Researcher: The target is an ArsR family transcriptional regulator from Betaproteobacteria.

Target sequence: MKYVDVTRAILEALAAVHPRGIHAEALAALVSCEEPALRKELWLLKETGAVERSGATEVCITNAAMRTLRRSPPQT

Starting nanobody sequence: QVQLVESGGGSVQAGGSLRLSCAASGSSQPPILTGWYRQAPGKQRELVAAIITLGSTNYADFVKGRFTISRDNAKNTVYLQMNSLKPEDTAVYYCKATYADPSRPGGVVDYWGQGTQVTVSS

The predicted pose of the binder on its target:
């Protein structure tokens, strides 16, 4: 069972709690993603400035990525 | 406390349709994700469909385009439109909503509805 666009699912889950974060383990469960695959996606998102680390294990969406999500509704 | 109330279950002939509703109350903020699960007698509970509040959807392979999950933000309600129903879809259907846990930074908490019976006869 898999989201069509796991990257967007990650950003949407984080956006739902912004400005707070979600622990990476809980995020993996929420988006139905195995931890190694999630770590790879998060590394890419950090490189582009879409997410950042908060505290020891939390991941947060950035304000820049929030603005991009608000302009681009999910594809149907 | 969050309460989830499912409705819309019932009996229908194979090939028919039903629309399930999951109405949430008791929180001023929306959930992160809402999902529909089902459990047939003697089987484990299984995920049917999920929607992240901002719109991304996920479906089990067995759905094969027959079901559609959607959300009405104004009513804080999630729907499961079930078309082309088969006898093997007979189960109790449960709604689950996942919220940010205000007492644990970065944590989440799940809430479950009571379930609604769906019976599909041949």
């Amino acid at each position: 069972m898999k989201y069509v666009d796991v990257t967007r699912a990650i950003l949407e889950a984080l956006a739902a709690v912004h400005p707070r974060g979600i622990h990476a383990e809980a995020l993996a469960a929420l988006v139905s993603c195995e931890e190694p695959a999630l770590r790879k996606e998060l590394w890419l998102l950090k490189e582009t400035g879409a997410v950042e680390r908060s505290g020891a294990t939390e991941v947060c969406i950035t304000n820049a990525a929030m603005r991009t999500l608000r302009r681009s509704p999910p594809q149907t | 406390q969050v309460q989830l109330v499912e409705s819309g279950g019932g009996s229908v002939q194979a090939g028919g349709s039903l629309r399930l509703s999951c109405a949430a109350s008791g929180s001023s903020q929306p959930p992160i994700l809402t999902g529909w699960y089902r459990q047939a007698p003697g089987k484990q509970r299984e995920l049917v469909a999920a929607i992240i509040t901002l719109g991304s959807t996920n479906y089990a392979d067995f759905v094969k385009g027959r079901f559609t999950i959607s959300r009405d933000n104004a009513k804080n309600t999630v729907y499961l439109q079930m078309n082309s129903l088969k006898p093997e879809d007979t189960a109790v259907y449960y709604c689950k909503a996942t919220y940010a846990d205000p007492s644990r930074p970065g944590g989440v908490v799940d809430y479950w509805g009571q379930g609604t019976q769906v019976t599909v006869s041949s």

Modeller: The structures and binding effects are all predicted rather than measured, and may be mistaken.

Researcher: What do Ser56Asp and Asn58Gly do in the nanobody's CDR2?

Modeller: They are predicted to be severely damaging. Ser56 hydrogen-bonds to target Glu12, whereas aspartate puts a negative charge beside it, probably offsetting a new salt bridge to target Arg8. Gly58 also gives up most of asparagine's contact with target Met1, Lys2 and Tyr3.

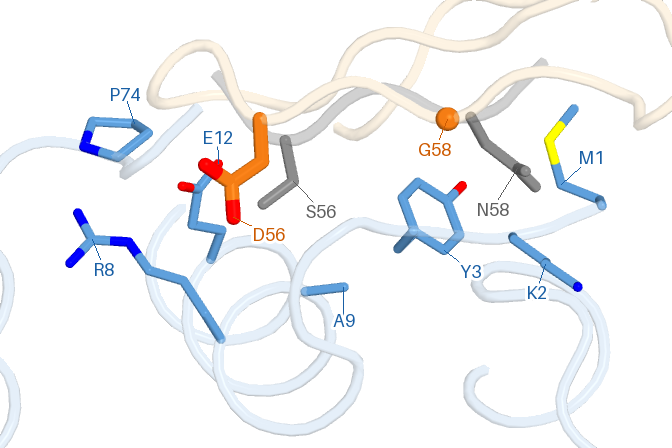
Ser56Asp and Asn58Gly near target Lys2, Arg8 and Glu12, with old side chains gray, new ones orange and target residues blue. Only one of the repeated predictions is pictured each time, with dashes for its possible hydrogen bonds; a bond that most other predictions lack is treated as absent in the text.

Researcher: What about Ile32Tyr and Leu33Lys in CDR1, with Gly55Ala and Ser56Gln?

Modeller: This mutant is predicted to be highly damaging, and its placement is uncertain. In the baseline, Ile32 and Leu33 meet a hydrophobic patch around target Leu30, while Gly55 and Ser56 hydrogen-bond to target Glu12. Added bulk and charge could upset either site.

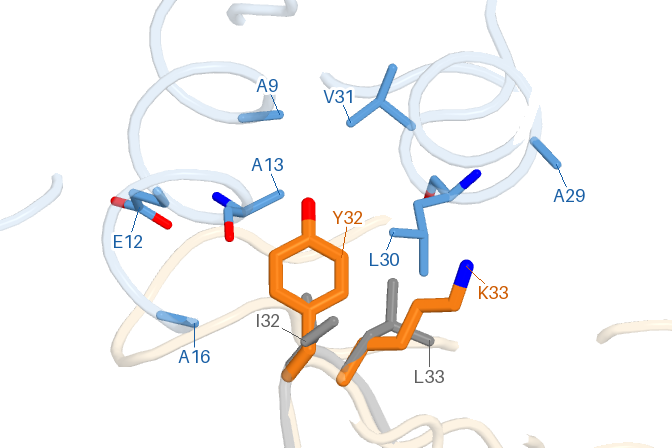
Ile32Tyr and Leu33Lys, overlaid on the baseline pose near target Ala13, Ala16 and Leu30.

Researcher: And Ser56Asn with Gly106Lys in CDR3?

Modeller: The pair is predicted to be very damaging. No reliable complex emerges, but both original residues make hydrogen bonds: Ser56 to target Glu12, and Gly106 backbone to backbone with target His23. Larger residues may not fit those arrangements.

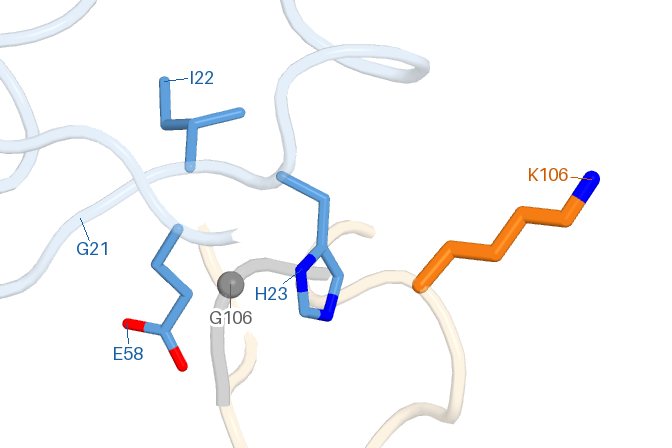
Gly106Lys, overlaid on the baseline pose near target Ile22 and His23.

Researcher: How do Gln29Ser, Thr57Ala, Asp101Ser and Pro102Ser fare?

Modeller: They are predicted to be tolerated, with no clear gain, so the baseline stays. Position 29 in CDR1 makes no lasting contact either way, while 57 and 102 still only graze target Tyr3 and Arg20, respectively. In CDR3, Ser101 adds a backbone hydrogen bond to that arginine.

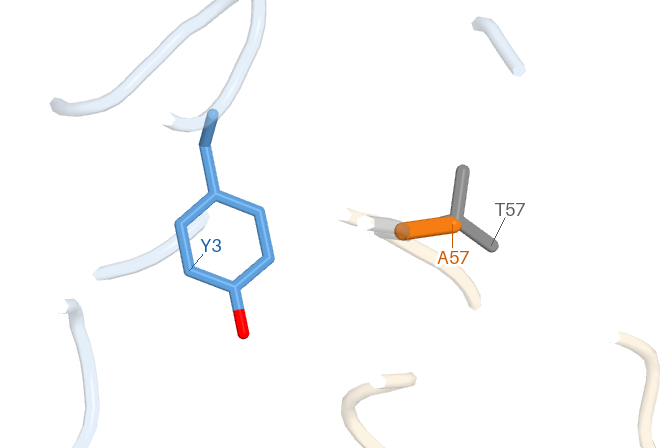
Thr57Ala beside target Tyr3.

Researcher: What happens with Tyr59Ile and Gly106Leu?

Modeller: Together they are predicted to be severely damaging. Position 59 in CDR2 remains peripheral, near target Met1. Leu106 rests against target His23 and Glu25 but loses glycine's backbone hydrogen bond, suggesting that side-chain contact is a poor substitute here.

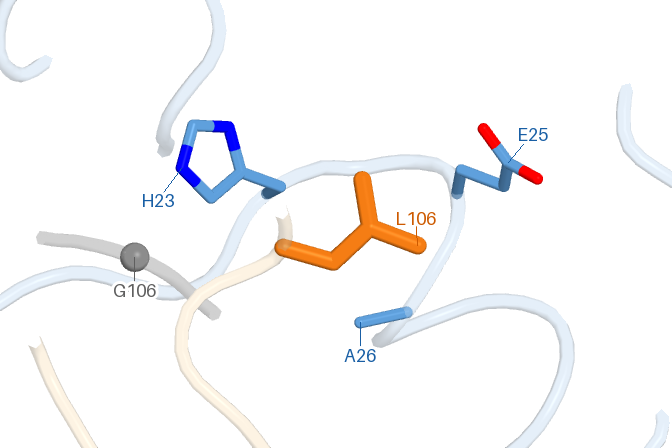
Gly106Leu near target His23 and Glu25, with the old binder overlaid on the new pose.

Researcher: Take Leu33Met, Tyr59Leu, Thr98Val and Gly106Asp.

Modeller: That set is predicted to be highly damaging, leaving no dependable structure. Leu33 and CDR3's Thr98 both contact target Leu30 in the baseline, so the edits may disturb that patch along with the bond to target His23.

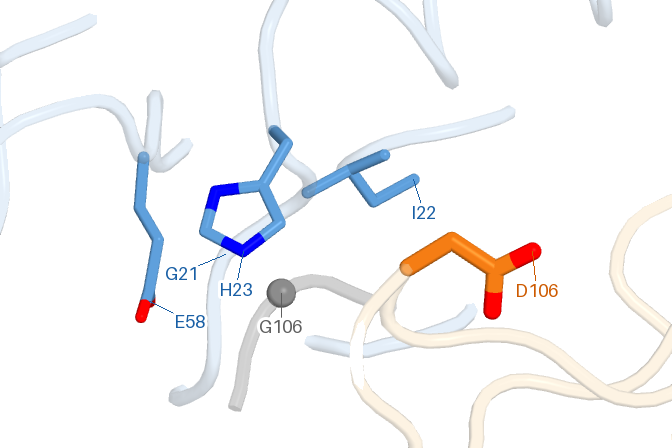
Gly106Asp, overlaid on the baseline pose near target His23 and Glu58.

Researcher: What of Ile32Phe, Leu33Met, Asn58Gln and Gly106Arg?

Modeller: These are predicted to be very damaging, and the new contacts are unresolved. Ile32 normally fits against target Ala13, Ala16, Val17 and Leu30, where a ring may be too bulky. The edits at 58 and 106 also put existing hydrogen bonds at risk.

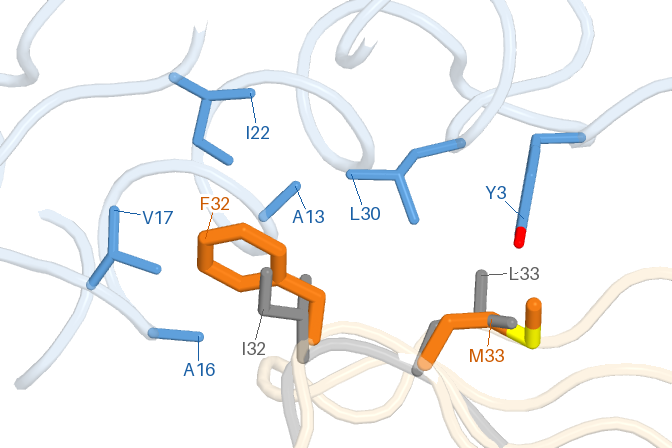
Ile32Phe and Leu33Met, overlaid on the baseline pose near target Ala13, Val17 and Leu30.

Researcher: And Leu33Ile, Ile52Arg, Thr57Val and Gly106Asn?

Modeller: The mutant is predicted to be severely damaging and cannot be placed reliably. Ile52 in CDR2 lies against target Tyr3, Ala9 and Glu12. Burying arginine there could be costly despite the nearby glutamate, though the other edits may share the blame.

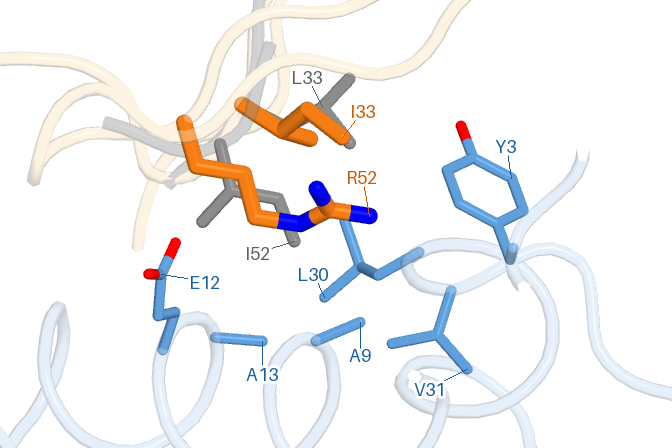
Ile52Arg and Leu33Ile near target Ala9, Glu12 and Leu30.

Researcher: How about Ile32Asp, Pro105Thr, Gly106Tyr and Gly107Ala?

Modeller: They are predicted to be highly damaging. Without a trustworthy pose, the old contacts are the only guide. Aspartate would face a hydrophobic patch, and the other edits may reshape the CDR3 stretch whose backbone bonds to target His23.

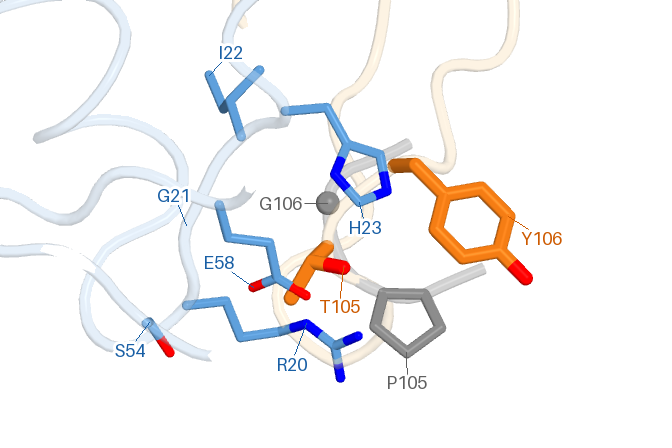
Gly106Tyr and Pro105Thr, overlaid on the baseline pose near target Arg20 and His23.

Researcher: What comes of Leu33Met, Ser56Arg, Gly106Asp and Gly107Phe?

Modeller: This combination is predicted to be very damaging, with no settled binding geometry. It enlarges small residues facing target Glu12 and His23, which plausibly keeps both loops from approaching closely.

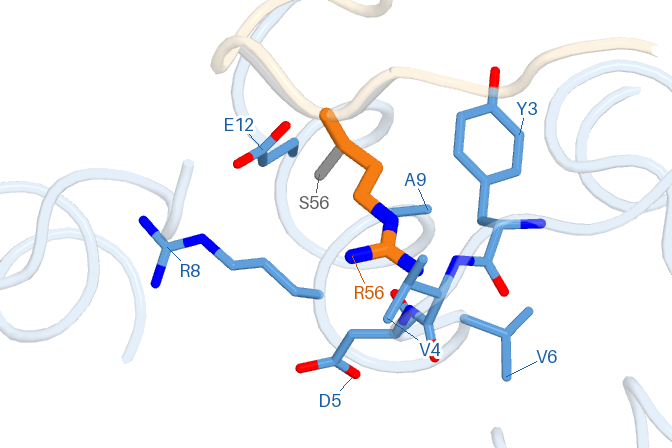
Ser56Arg, overlaid on the baseline pose near target Arg8 and Glu12.

Researcher: And Tyr59Val with Asp101Ser?

Modeller: The pair is predicted to be advantageous and becomes the baseline. Val59, like tyrosine, only brushes target Met1. Asp101 has no stable contact, whereas Ser101's backbone bonds to target Arg20. That may help, but the same bond appears in the earlier tolerated mutant, so it does not fully explain the gain.

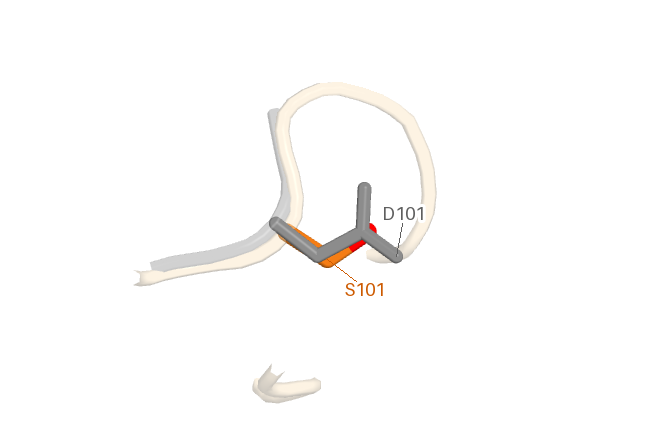
Asp101Ser, with no target residue close enough to be drawn.

Researcher: What about Ile52Leu, Thr53Ser, Thr57Ala and the reversal Val59Tyr?

Modeller: These CDR2 edits are predicted to be advantageous, and all carry forward. Leu52 keeps isoleucine's contacts and adds target Ala13. Unlike the unengaged threonine, Ser53 bonds to the backbone of target Glu12 and touches Ala16. Binder Leu54 gains a backbone bond to Glu12 and trades target Ala15 for Leu69. Positions 57 and 59 stay marginal, so a closer fit along the target helix seems the likely reason.

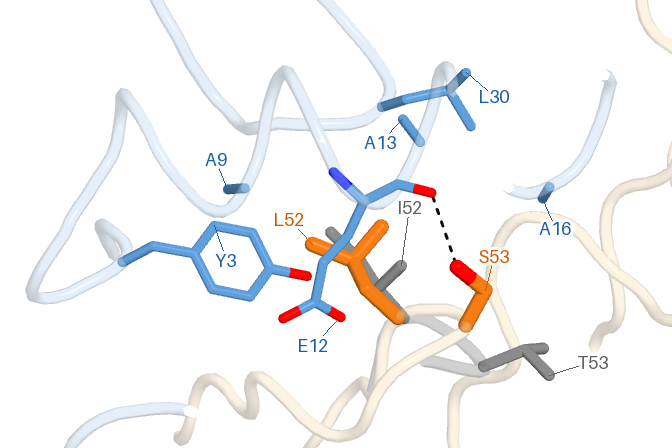
Ile52Leu and Thr53Ser near target Glu12, Ala13 and Ala16.

Researcher: How do Ile32Leu and Leu54Trp compare with that?

Modeller: They are predicted to be severely damaging. Trp54 reaches target Ala15, Met66 and Arg70 but loses the backbone bond to Glu12. Binder positions 32 and 52 both lose target Ala13, and Ser53 loses its hydrogen bond and packing. The large ring may pry CDR2 away, although its effect is not isolated.

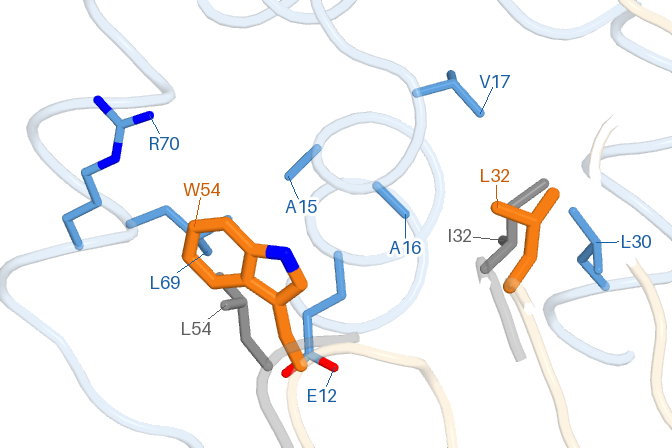
Leu54Trp and Ile32Leu near target Glu12, Ala16, Leu30 and Arg70.

Researcher: Consider Pro31Lys, Leu33Val, Leu52Phe and Ala100Gly.

Modeller: This mutant is predicted to be advantageous, making it the baseline. Phe52 keeps target Ala9 and Glu12 while exchanging Tyr3 and Ala13 for Val31. The smaller Val33 and Gly100 largely release target Leu30 and Val17, respectively, and position 31 still only skims target Ala16. Meanwhile, binder Gln29 bonds to target Arg20, and binder Pro30 settles against Ala16 and Val17. Perhaps valine makes room for the ring while CDR1 reseats itself.

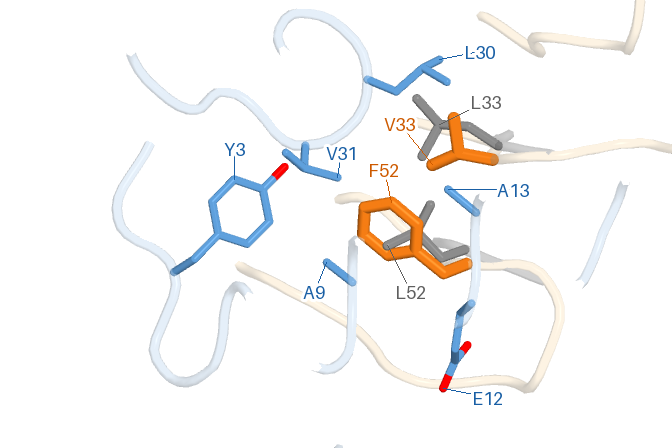
Leu52Phe and Leu33Val near target Ala9, Leu30 and Val31.

Researcher: What does Ile32Leu do alongside Thr98Val?

Modeller: The pair is predicted to be damaging. Leu32 gains target Ile22 but again loses Ala13, hinting that isoleucine's branching suits this patch better. Val98 keeps threonine's contact with target Leu30, though losing the hydroxyl could also matter.

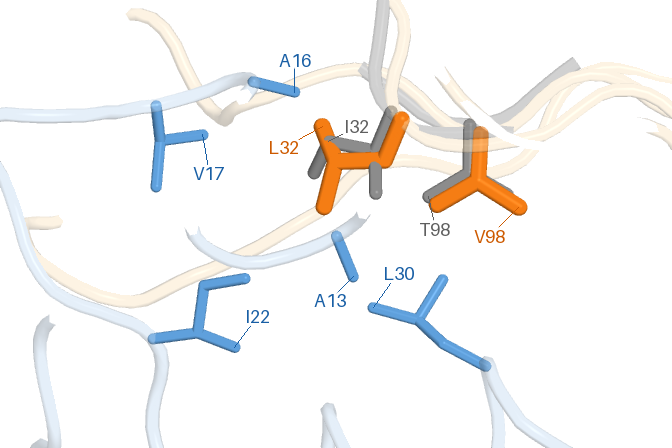
Ile32Leu and Thr98Val near target Ala13, Ile22 and Leu30.

Researcher: And Gln29Ser, Lys31Tyr, Ser53Thr and Pro102Ser?

Modeller: They are predicted to be damaging. Ser29 drops the hydrogen bond to target Arg20, and Thr53 drops the one to target Glu12's backbone. Binder Ser56 also loses bonds to target Arg8 and Gln75, while positions 31 and 102 make little contact. Gln29Ser may be tolerated in the earlier mutant because glutamine has no bond to lose there.

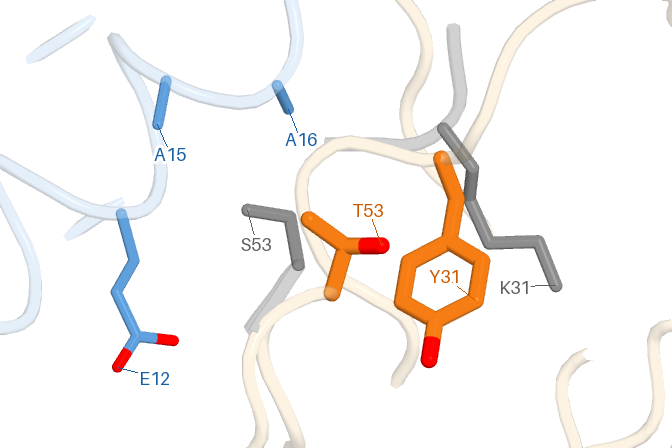
Ser53Thr and Lys31Tyr near target Glu12, Ala15 and Ala16.

Researcher: Which design is best overall?

Modeller: The one carrying Pro31Lys, Leu33Val, Ile52Phe, Thr53Ser, Thr57Ala, Ala100Gly and Asp101Ser. Together these are predicted to be highly advantageous over the start, with a confidently modelled interface.

Its sequence is: QVQLVESGGGSVQAGGSLRLSCAASGSSQPKIVTGWYRQAPGKQRELVAAIFSLGSANYADFVKGRFTISRDNAKNTVYLQMNSLKPEDTAVYYCKATYGSPSRPGGVVDYWGQGTQVTVSS

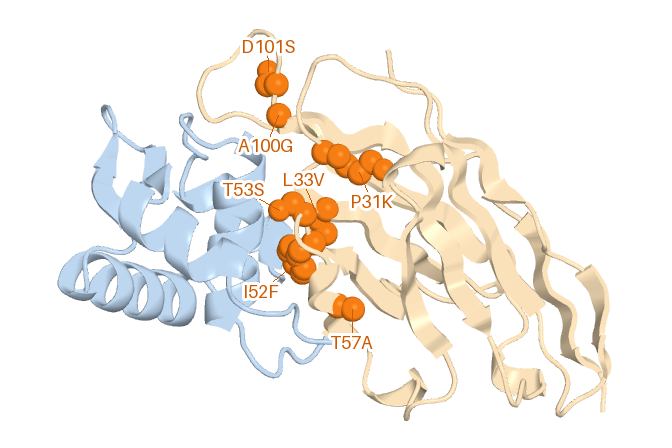
The final complex, with the target pale blue, the binder pale orange and side chains that differ from the start as orange spheres.

Researcher: What does this target want from a binder?

Modeller: The predictions favor closely fitted hydrophobic side chains on its helices: Ile32 against target Ala13, Ala16, Val17 and Leu30, and Phe52 against target Ala9 and Val31. Binder Thr98 and Val108 add contacts with target Leu30 and Ala26, and Asn58 meets target Met1.

They also favor hydrogen bonds around target Glu12, supplied by small serines at 53 and 56 and the backbones of Leu54 and Gly55. Target Arg20 is met by binder Gln29 and the Ser101 backbone, and target His23 by the backbones of binder Pro105 and Gly106.

Because the edits come in groups, individual lessons are inferences. Still, the predictions argue against replacing Ile32 or Gly106, putting charge at 52, enlarging or charging 56, or placing tryptophan at 54. Extra side-chain contact does not appear to repay the loss of those backbone hydrogen bonds.